The target is a tetratricopeptide repeat protein from Cytophagales: MSNLSRIDLLKQFVKDEPDNPFNLYALALEYQNTDVGQAVRYFDQLLAQHPEYLPTYFHAAALQAELEAIEKAQVIYKAGIELATAQNDQHSLRELKNAYQNFLFENDLED

The starting binder is a nanobody, numbered sequentially along its chain: EVQLVESGGGLVQAGGSLRLSCAASGRTSSIKFMGWFRQAPGKERTFVARINVALGLTYYADSVKGRFTISRDNAKNTVYLQMNSLKPEDTAIYYCAATRSLGGVNNYDYWGQGTQVTVSS

Predicted structure:
């Protein structure tokens, strides 16, 4: 299925199930390599509407870091670590901590 | 502890506007979301709007989209609800709320005492 066809299908899923964060998340992932502005918009919608949806945080923070939005990226990483801790998701917590540590080193930041 | 104090409620005619304020004091540095809820006579309290404190991202109930705007003054720890194009259905006690939890946006930890908004036809 082409990327455009997949996006159209996902947009229909969002209309059919507006409270399902996975469809918004999948849209953000589809856009992140082709239309960064739309990817940011869908990740922001996820953070606003579904702040408890843990998969958002890793990808949203990484994208903001790539865009040089360093303060925003740091806020999102820290929020994701806090959420993974609260959800007792040890696998996601380890992944987020590793990504956050690399982000700090790459940007000469201290926590 | 966090203390929340609402103000700005009152009587207004349909089609009018009103601005509510919610001042937060105390240990506010770890608040993740602030928001507004409302309770109409004889009904359950319902969500109106919320703002992510750190990111400034906002989310609204469908019934108020395009008419209400939530905003925050970080320097004053104050959240506002600008209510435009008011309808009699908007009549309610409006509550400010805050939570320290990302996972608990439907379960807020701190609540104000409420401010009455009455919209006459």
């Amino acid at each position: 299925m082409s990327n455009l066809s997949r996006i159209d299908l996902l947009k229909q899923f969002v209309k059919d199930e507006p409270d399902n964060p996975f469809n918004l998340y999948a849209l953000a992932l589809e856009y992140q390599n082709t239309d960064v502005g739309q990817a940011v918009r869908y990740f922001d919608q996820l953070l606003a509407q579904h702040p408890e949806y843990l998969p958002t945080y890793f990808h949203a923070a990484a994208l903001q870091a790539e865009l040089e939005a360093i303060e925003k990226a740091q806020v999102i990483y820290k929020a994701g670590i806090e959420l993974a801790t609260a959800q007792n998701d040890q696998h996601s917590l380890r992944e987020l901590k590793n990504a956050y540590q690399n982000f700090l080193f790459e940007n000469d930041l201290e926590d | 502890e966090v203390q929340l104090v609402e103000s700005g409620g009152g009587l207004v005619q349909a089609g009018g506007s009103l601005r509510l304020s919610c001042a937060a004091s105390g240990r506010t540095s770890s608040i993740k979301f602030m928001g507004w809820f409302r309770q109409a006579p004889g009904k359950e309290r319902t969500f109106v709007a919320r703002i992510n404190v750190a990111l400034g991202l906002t989310y609204y109930a469908d019934s108020v989209k395009g008419r209400f705007t939530i905003s925050r003054d970080n320097a004053k720890n104050t959240v506002y609800l600008q209510m435009n194009s008011l309808k009699p259905e908007d009549t309610a006690i409006y509550y400010c709320a805050a939570t320290r939890s990302l996972g608990g946006v439907n379960n807020y930890d701190y609540w104000g005492q409420g401010t009455q908004v009455t919209v006459s036809s």

All structures and binding effects here are computed estimates that only experiments could confirm.

What happens if the binder's leucine 57 is mutated to asparagine and glycine 104 to serine?

Prediction: Affinity falls. In CDR2, Leu57 packs against the target's Asp44, Leu47 and Ala48. Asparagine gains a hydrogen bond to the Asp44 backbone but loses Leu47, which may be a poor trade for nonpolar contact. Position 104, in CDR3, has no lasting contact either way. The starting design remains the current lead.

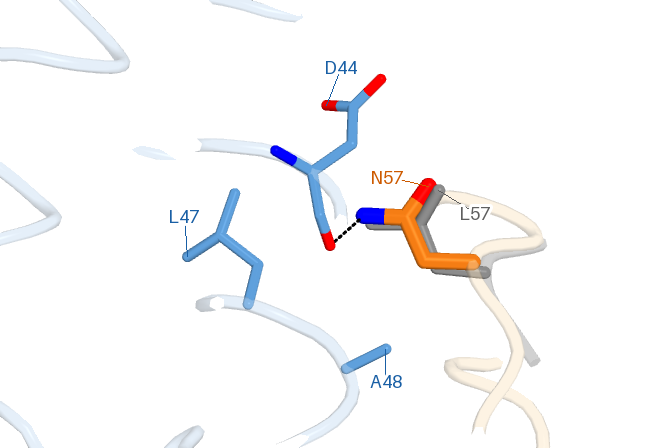
Leucine 57 to asparagine beside Asp44, Leu47 and Ala48, with the old side chain gray, the new one orange and target residues blue. Here and below, any dashes link polar atoms that lie close in one sampled model; only those that persist from model to model count as bonds in the text.

What about leucine 57 to alanine with tyrosine 59 to arginine, both in CDR2?

Prediction: Affinity falls sharply, and no reliable bound arrangement emerges. Alanine probably cannot fill leucine's space, while arginine replaces a ring lying against the target's Ala48 and Gln49 with a flexible, charged chain. Either could be responsible, and neither is kept.

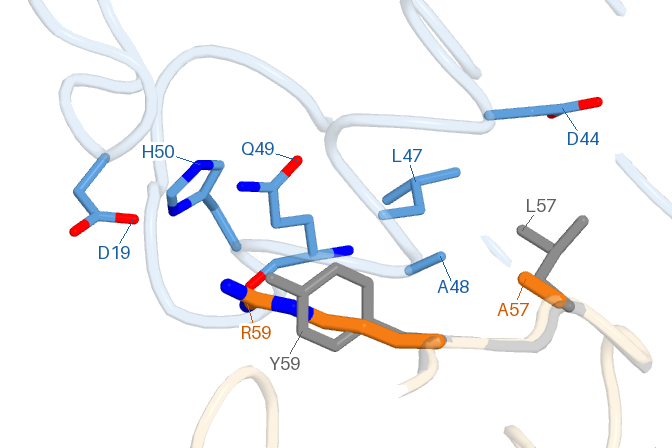
Leucine 57 to alanine and tyrosine 59 to arginine, overlaid on the earlier pose near Asp44, Leu47, Ala48 and Gln49.

How does the binder fare with leucine 55 to phenylalanine and leucine 102 to phenylalanine?

Prediction: Affinity falls steeply, with no dependable model of the complex. In the current lead, Leu55 of CDR2 meets the target's Val75 and Ile76, and Leu102 of CDR3 meets Ala79 and Leu83. Phenylalanine is also hydrophobic, but its rigid ring may fit these helical surfaces less well.

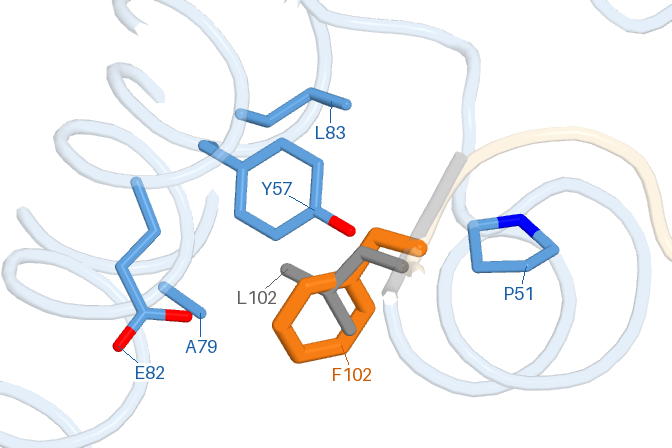
Leucine 102 to phenylalanine among Pro51, Tyr57, Ala79, Glu82 and Leu83.

Suppose leucine 55 to phenylalanine is paired with glycine 103 to leucine?

Prediction: Again there is a large fall in affinity, and the binder's placement is uncertain. Gly103, in CDR3, only grazes the target's Glu52 and Leu83. Leucine could crowd that spot or restrict the loop, though the ring at 55 is a suspect shared with the previous design.

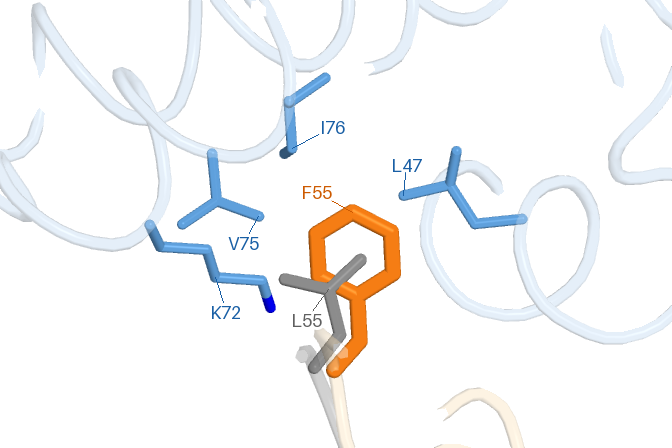
Leucine 55 to phenylalanine near Leu47, Lys72, Val75 and Ile76.

What follows from leucine 55 to arginine with leucine 57 to isoleucine?

Prediction: Affinity falls a long way, leaving no trustworthy pose. Arginine would bring charge to the target's nonpolar Val75 and Ile76, near the like-charged Lys72. Isoleucine branches closer to the backbone than leucine and might disturb packing on Leu47. The current lead stands.

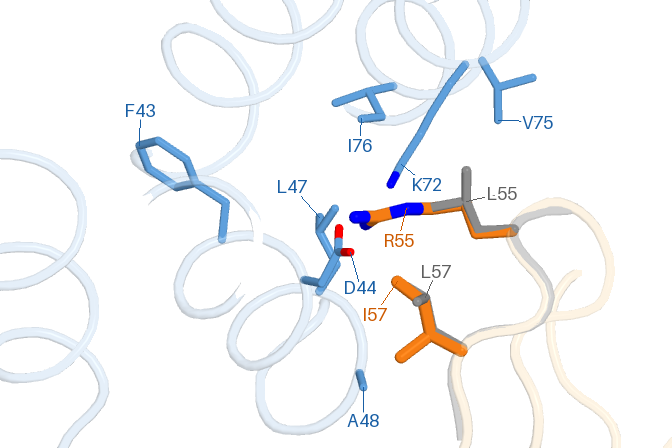
Leucine 55 to arginine and leucine 57 to isoleucine, overlaid on the earlier pose near Asp44, Leu47, Lys72, Val75 and Ile76.

How do phenylalanine 33 to tyrosine and leucine 55 to tyrosine affect binding?

Prediction: Affinity falls heavily, and the binder finds no convincing position. Phe33, in CDR1, rests on the target's Pro51. Both mutations bring a hydroxyl to a nonpolar contact, which can be costly without a hydrogen-bonding partner, and position 55 also grows bulkier. Both are discarded.

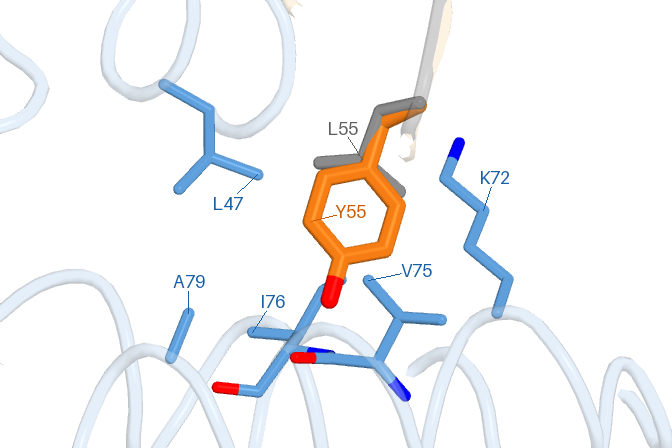
Leucine 55 to tyrosine, overlaid on the earlier pose near Leu47, Lys72, Val75, Ile76 and Ala79.

What if asparagine 52 to arginine accompanies leucine 55 to phenylalanine?

Prediction: The fall in affinity is large, once more without a reliable complex. Asn52, in CDR2, makes no persistent contact, and arginine may be ill suited to the nearby, mostly nonpolar target residues Leu47, Tyr57 and Ala79. Its effect cannot be separated from that of Phe55. The starting design still leads.

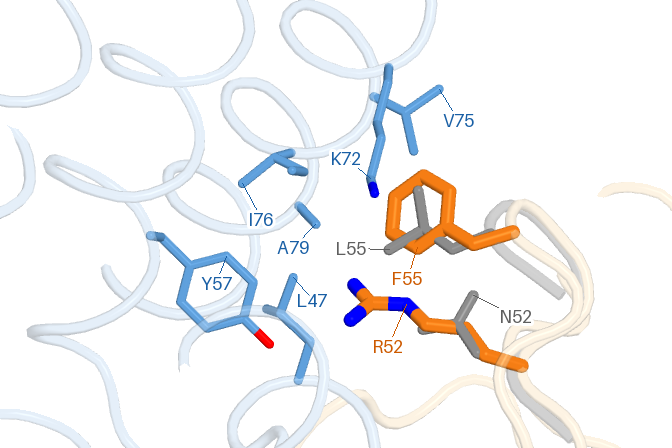
Asparagine 52 to arginine and leucine 55 to phenylalanine, overlaid on the earlier pose near Leu47, Tyr57, Val75, Ile76 and Ala79.

Where do phenylalanine 33 to methionine and alanine 54 to aspartate take the design?

Prediction: Affinity rises. Methionine keeps the nonpolar contact with the target's Pro51, and Asp54 in CDR2 just brushes Val75, as alanine did. The binder's Leu102 shifts from Ala79 and Leu83 to Pro51. These contacts do not clearly explain the gain, but both mutations enter the current lead.

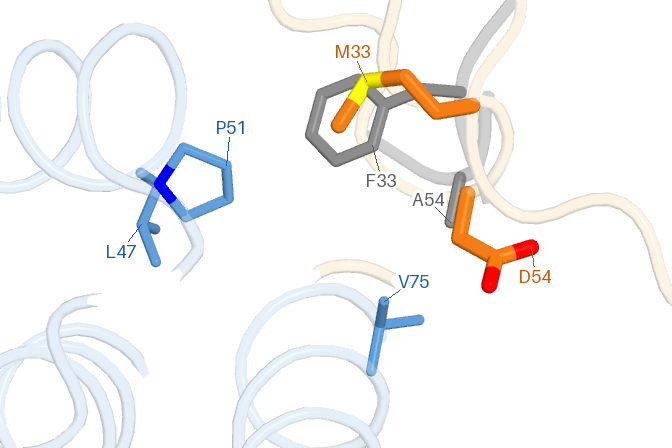
Phenylalanine 33 to methionine and alanine 54 to aspartate with Leu47, Pro51 and Val75.

From there, what comes of aspartate 54 to valine and threonine 58 to glutamate?

Prediction: Affinity falls sharply. Before and after, these CDR2 positions only skim the target, 54 at Val75 and 58 at Ala48. The contacts offer no explanation, though a change in loop shape or charge distribution is possible. The current lead keeps Asp54 and Thr58.

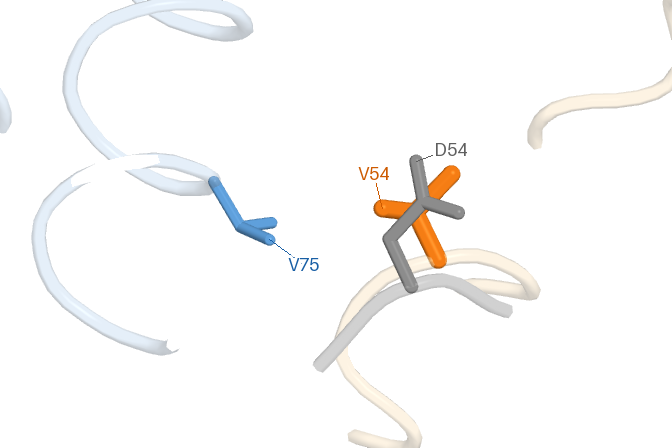
Aspartate 54 to valine beside Val75.

What is the effect of tyrosine 59 to phenylalanine with glycine 103 to aspartate?

Prediction: Affinity falls. In the current lead, Tyr59 packs on the target's Ala48 and Gln49 and hydrogen bonds to Gln49. Phenylalanine preserves the packing but loses the bond. Asp103 makes only glancing contact, yet puts negative charge near the target's Glu52. Either could contribute, and neither is retained.

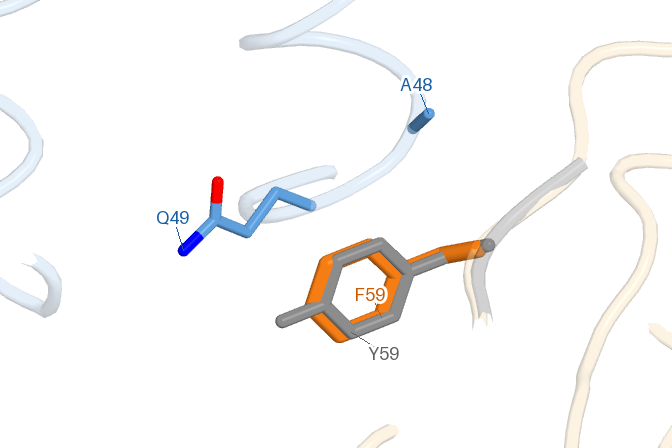
Tyrosine 59 to phenylalanine against Ala48 and Gln49.

And tyrosine 59 to leucine together with leucine 102 to histidine?

Prediction: This pair makes affinity fall steeply. Leu59 still reaches the target's Gln49 but loses the hydrogen bond and the Ala48 contact. His102 exchanges packing on Pro51 for a hydrogen bond to Glu82, which apparently cannot offset what the design gives up. The current lead holds.

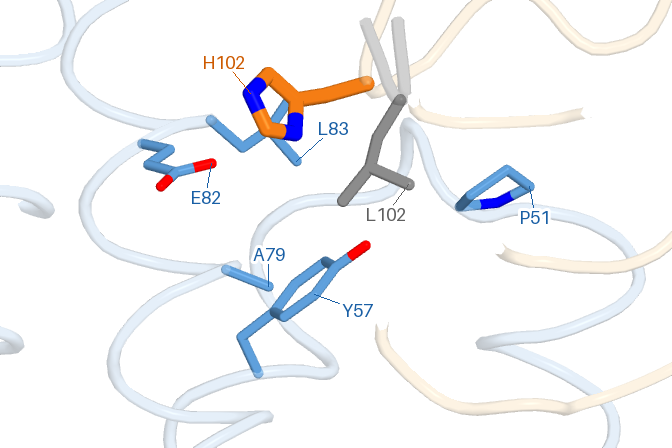
Leucine 102 to histidine among Pro51, Tyr57, Ala79, Glu82 and Leu83.

How does the binder respond to aspartate 54 to asparagine and glycine 103 to arginine?

Prediction: Affinity falls substantially. Asn54 remains at the fringe of the target's Val75, Arg103 reaches Ala86, and the binder's Leu55 picks up Lys72, so lost packing is not an evident cause. Both designs that replace Asp54 fare badly, hinting that its charge matters, although each carries another mutation. Asp54 and Gly103 stay.

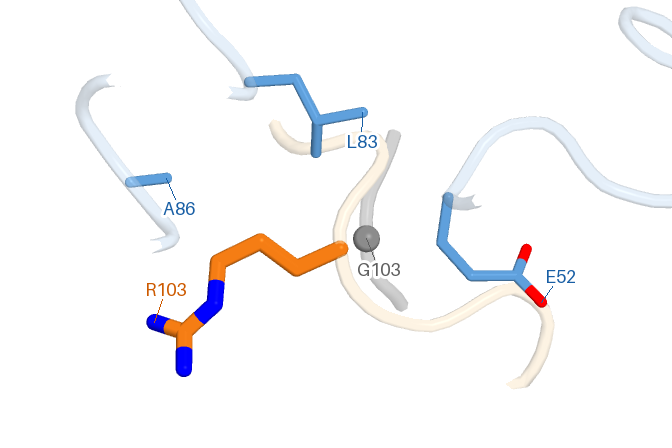
Glycine 103 to arginine near Glu52, Leu83 and Ala86.

What results from asparagine 52 to tryptophan with glycine 104 to serine?

Prediction: Affinity rises. Where asparagine had no stable contact, tryptophan packs against the target's Leu47, Tyr57 and Ala79, and the binder's Leu102 adds contacts with Tyr57 and Ala79. The broad ring plausibly fills unused hydrophobic space between helices. Ser104 still has no lasting contact, making tryptophan the likelier cause, though it is not tested alone. Both join the current lead.

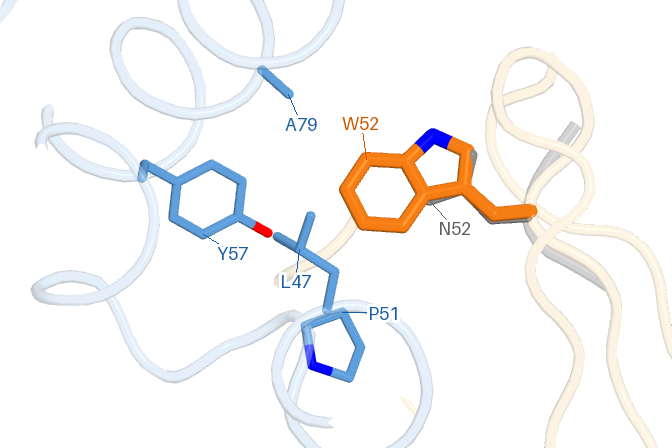
Asparagine 52 to tryptophan among Leu47, Pro51, Tyr57 and Ala79.

On this background, what do leucine 55 to phenylalanine and leucine 102 to tyrosine do?

Prediction: Affinity falls sharply. Phe55 keeps the target's Val75 but loses Ile76, while Tyr102 keeps Ala79 but loses Pro51 and Tyr57. The binder's Leu57 also slips off Ala48, although Trp52 gains a hydrogen bond to the Leu47 backbone. The larger rings seem to seat less well, so both leucines stay.

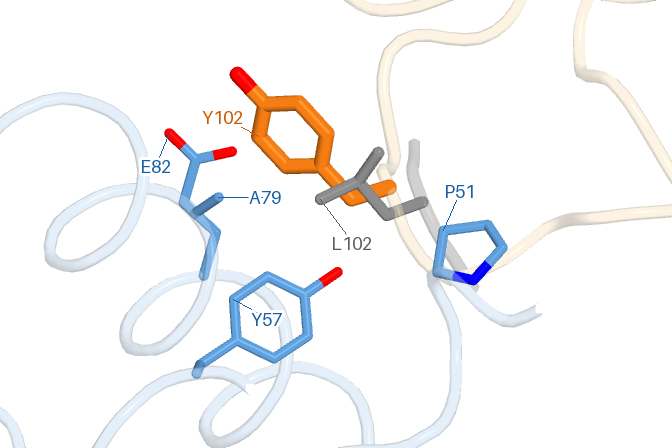
Leucine 102 to tyrosine near Pro51, Tyr57, Ala79 and Glu82.

What happens with methionine 33 to phenylalanine and glycine 103 to threonine?

Prediction: Affinity rises. Phe33 packs on the target's Pro51, as methionine did, and Thr103 only brushes Glu52 and Leu83, like glycine. The binder's Leu102 leaves Pro51 and Tyr57 and regains Leu83. Threonine might steady CDR3, but the contacts do not settle the cause. This design becomes the current lead.

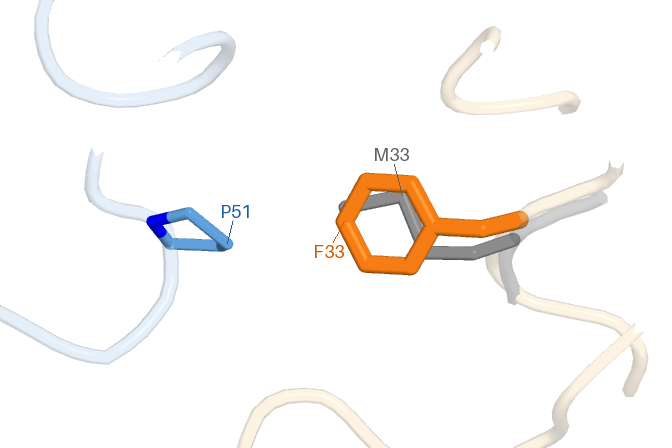
Methionine 33 to phenylalanine against Pro51.

What about arginine 50 to leucine with leucine 57 to phenylalanine?

Prediction: Affinity falls steeply, and no credible pose is found. Arg50, in CDR2, hydrogen bonds to the target's backbone at Ala48 and Gln49, which leucine's side chain cannot do. Phenylalanine may also fit poorly against Asp44, Leu47 and Ala48. Neither mutation is kept.

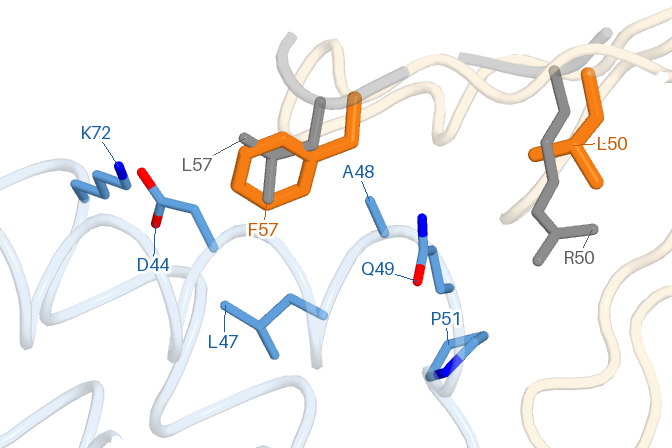
Arginine 50 to leucine and leucine 57 to phenylalanine near Asp44, Leu47, Ala48, Gln49 and Pro51.

The best design overall therefore differs from the start by Trp52, Asp54, Thr103 and Ser104. Its predicted affinity is far higher, and its interface is modelled with confidence.

Final sequence: EVQLVESGGGLVQAGGSLRLSCAASGRTSSIKFMGWFRQAPGKERTFVARIWVDLGLTYYADSVKGRFTISRDNAKNTVYLQMNSLKPEDTAIYYCAATRSLTSVNNYDYWGQGTQVTVSS

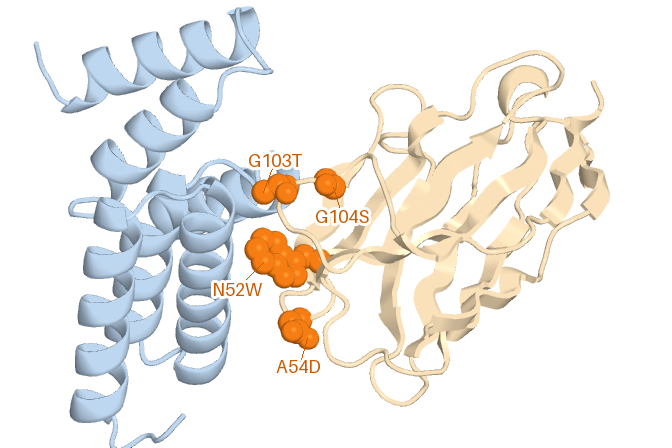
The final complex, with the target pale blue, the binder pale orange and side chains that differ from the start as orange spheres.

For this target, the predictions favor a closely fitted hydrophobic interface. The binder's Trp52 covers the target's Leu47, Tyr57 and Ala79. Leucine suits position 55 against Val75 and Ile76, position 57 against Asp44, Leu47 and Ala48, and position 102 against Ala79 and Leu83. Nonpolar side chains, Phe33 and Val105, meet Pro51.

Around these, the favored binder keeps Lys32 for a salt bridge to the target's Glu82, Arg50 for backbone hydrogen bonds at Ala48 and Gln49, and Tyr59 against Gln49. Asp54, beside Val75, and the small polar Thr103 and Ser104 accompany predicted gains for less certain reasons.

The predictions argue against putting aromatic rings or polar groups in place of the leucines at 55, 57 and 102, replacing Arg50, Asp54 or Tyr59, or placing charge at 103. Since every design combines mutations, these preferences for individual positions remain inferences.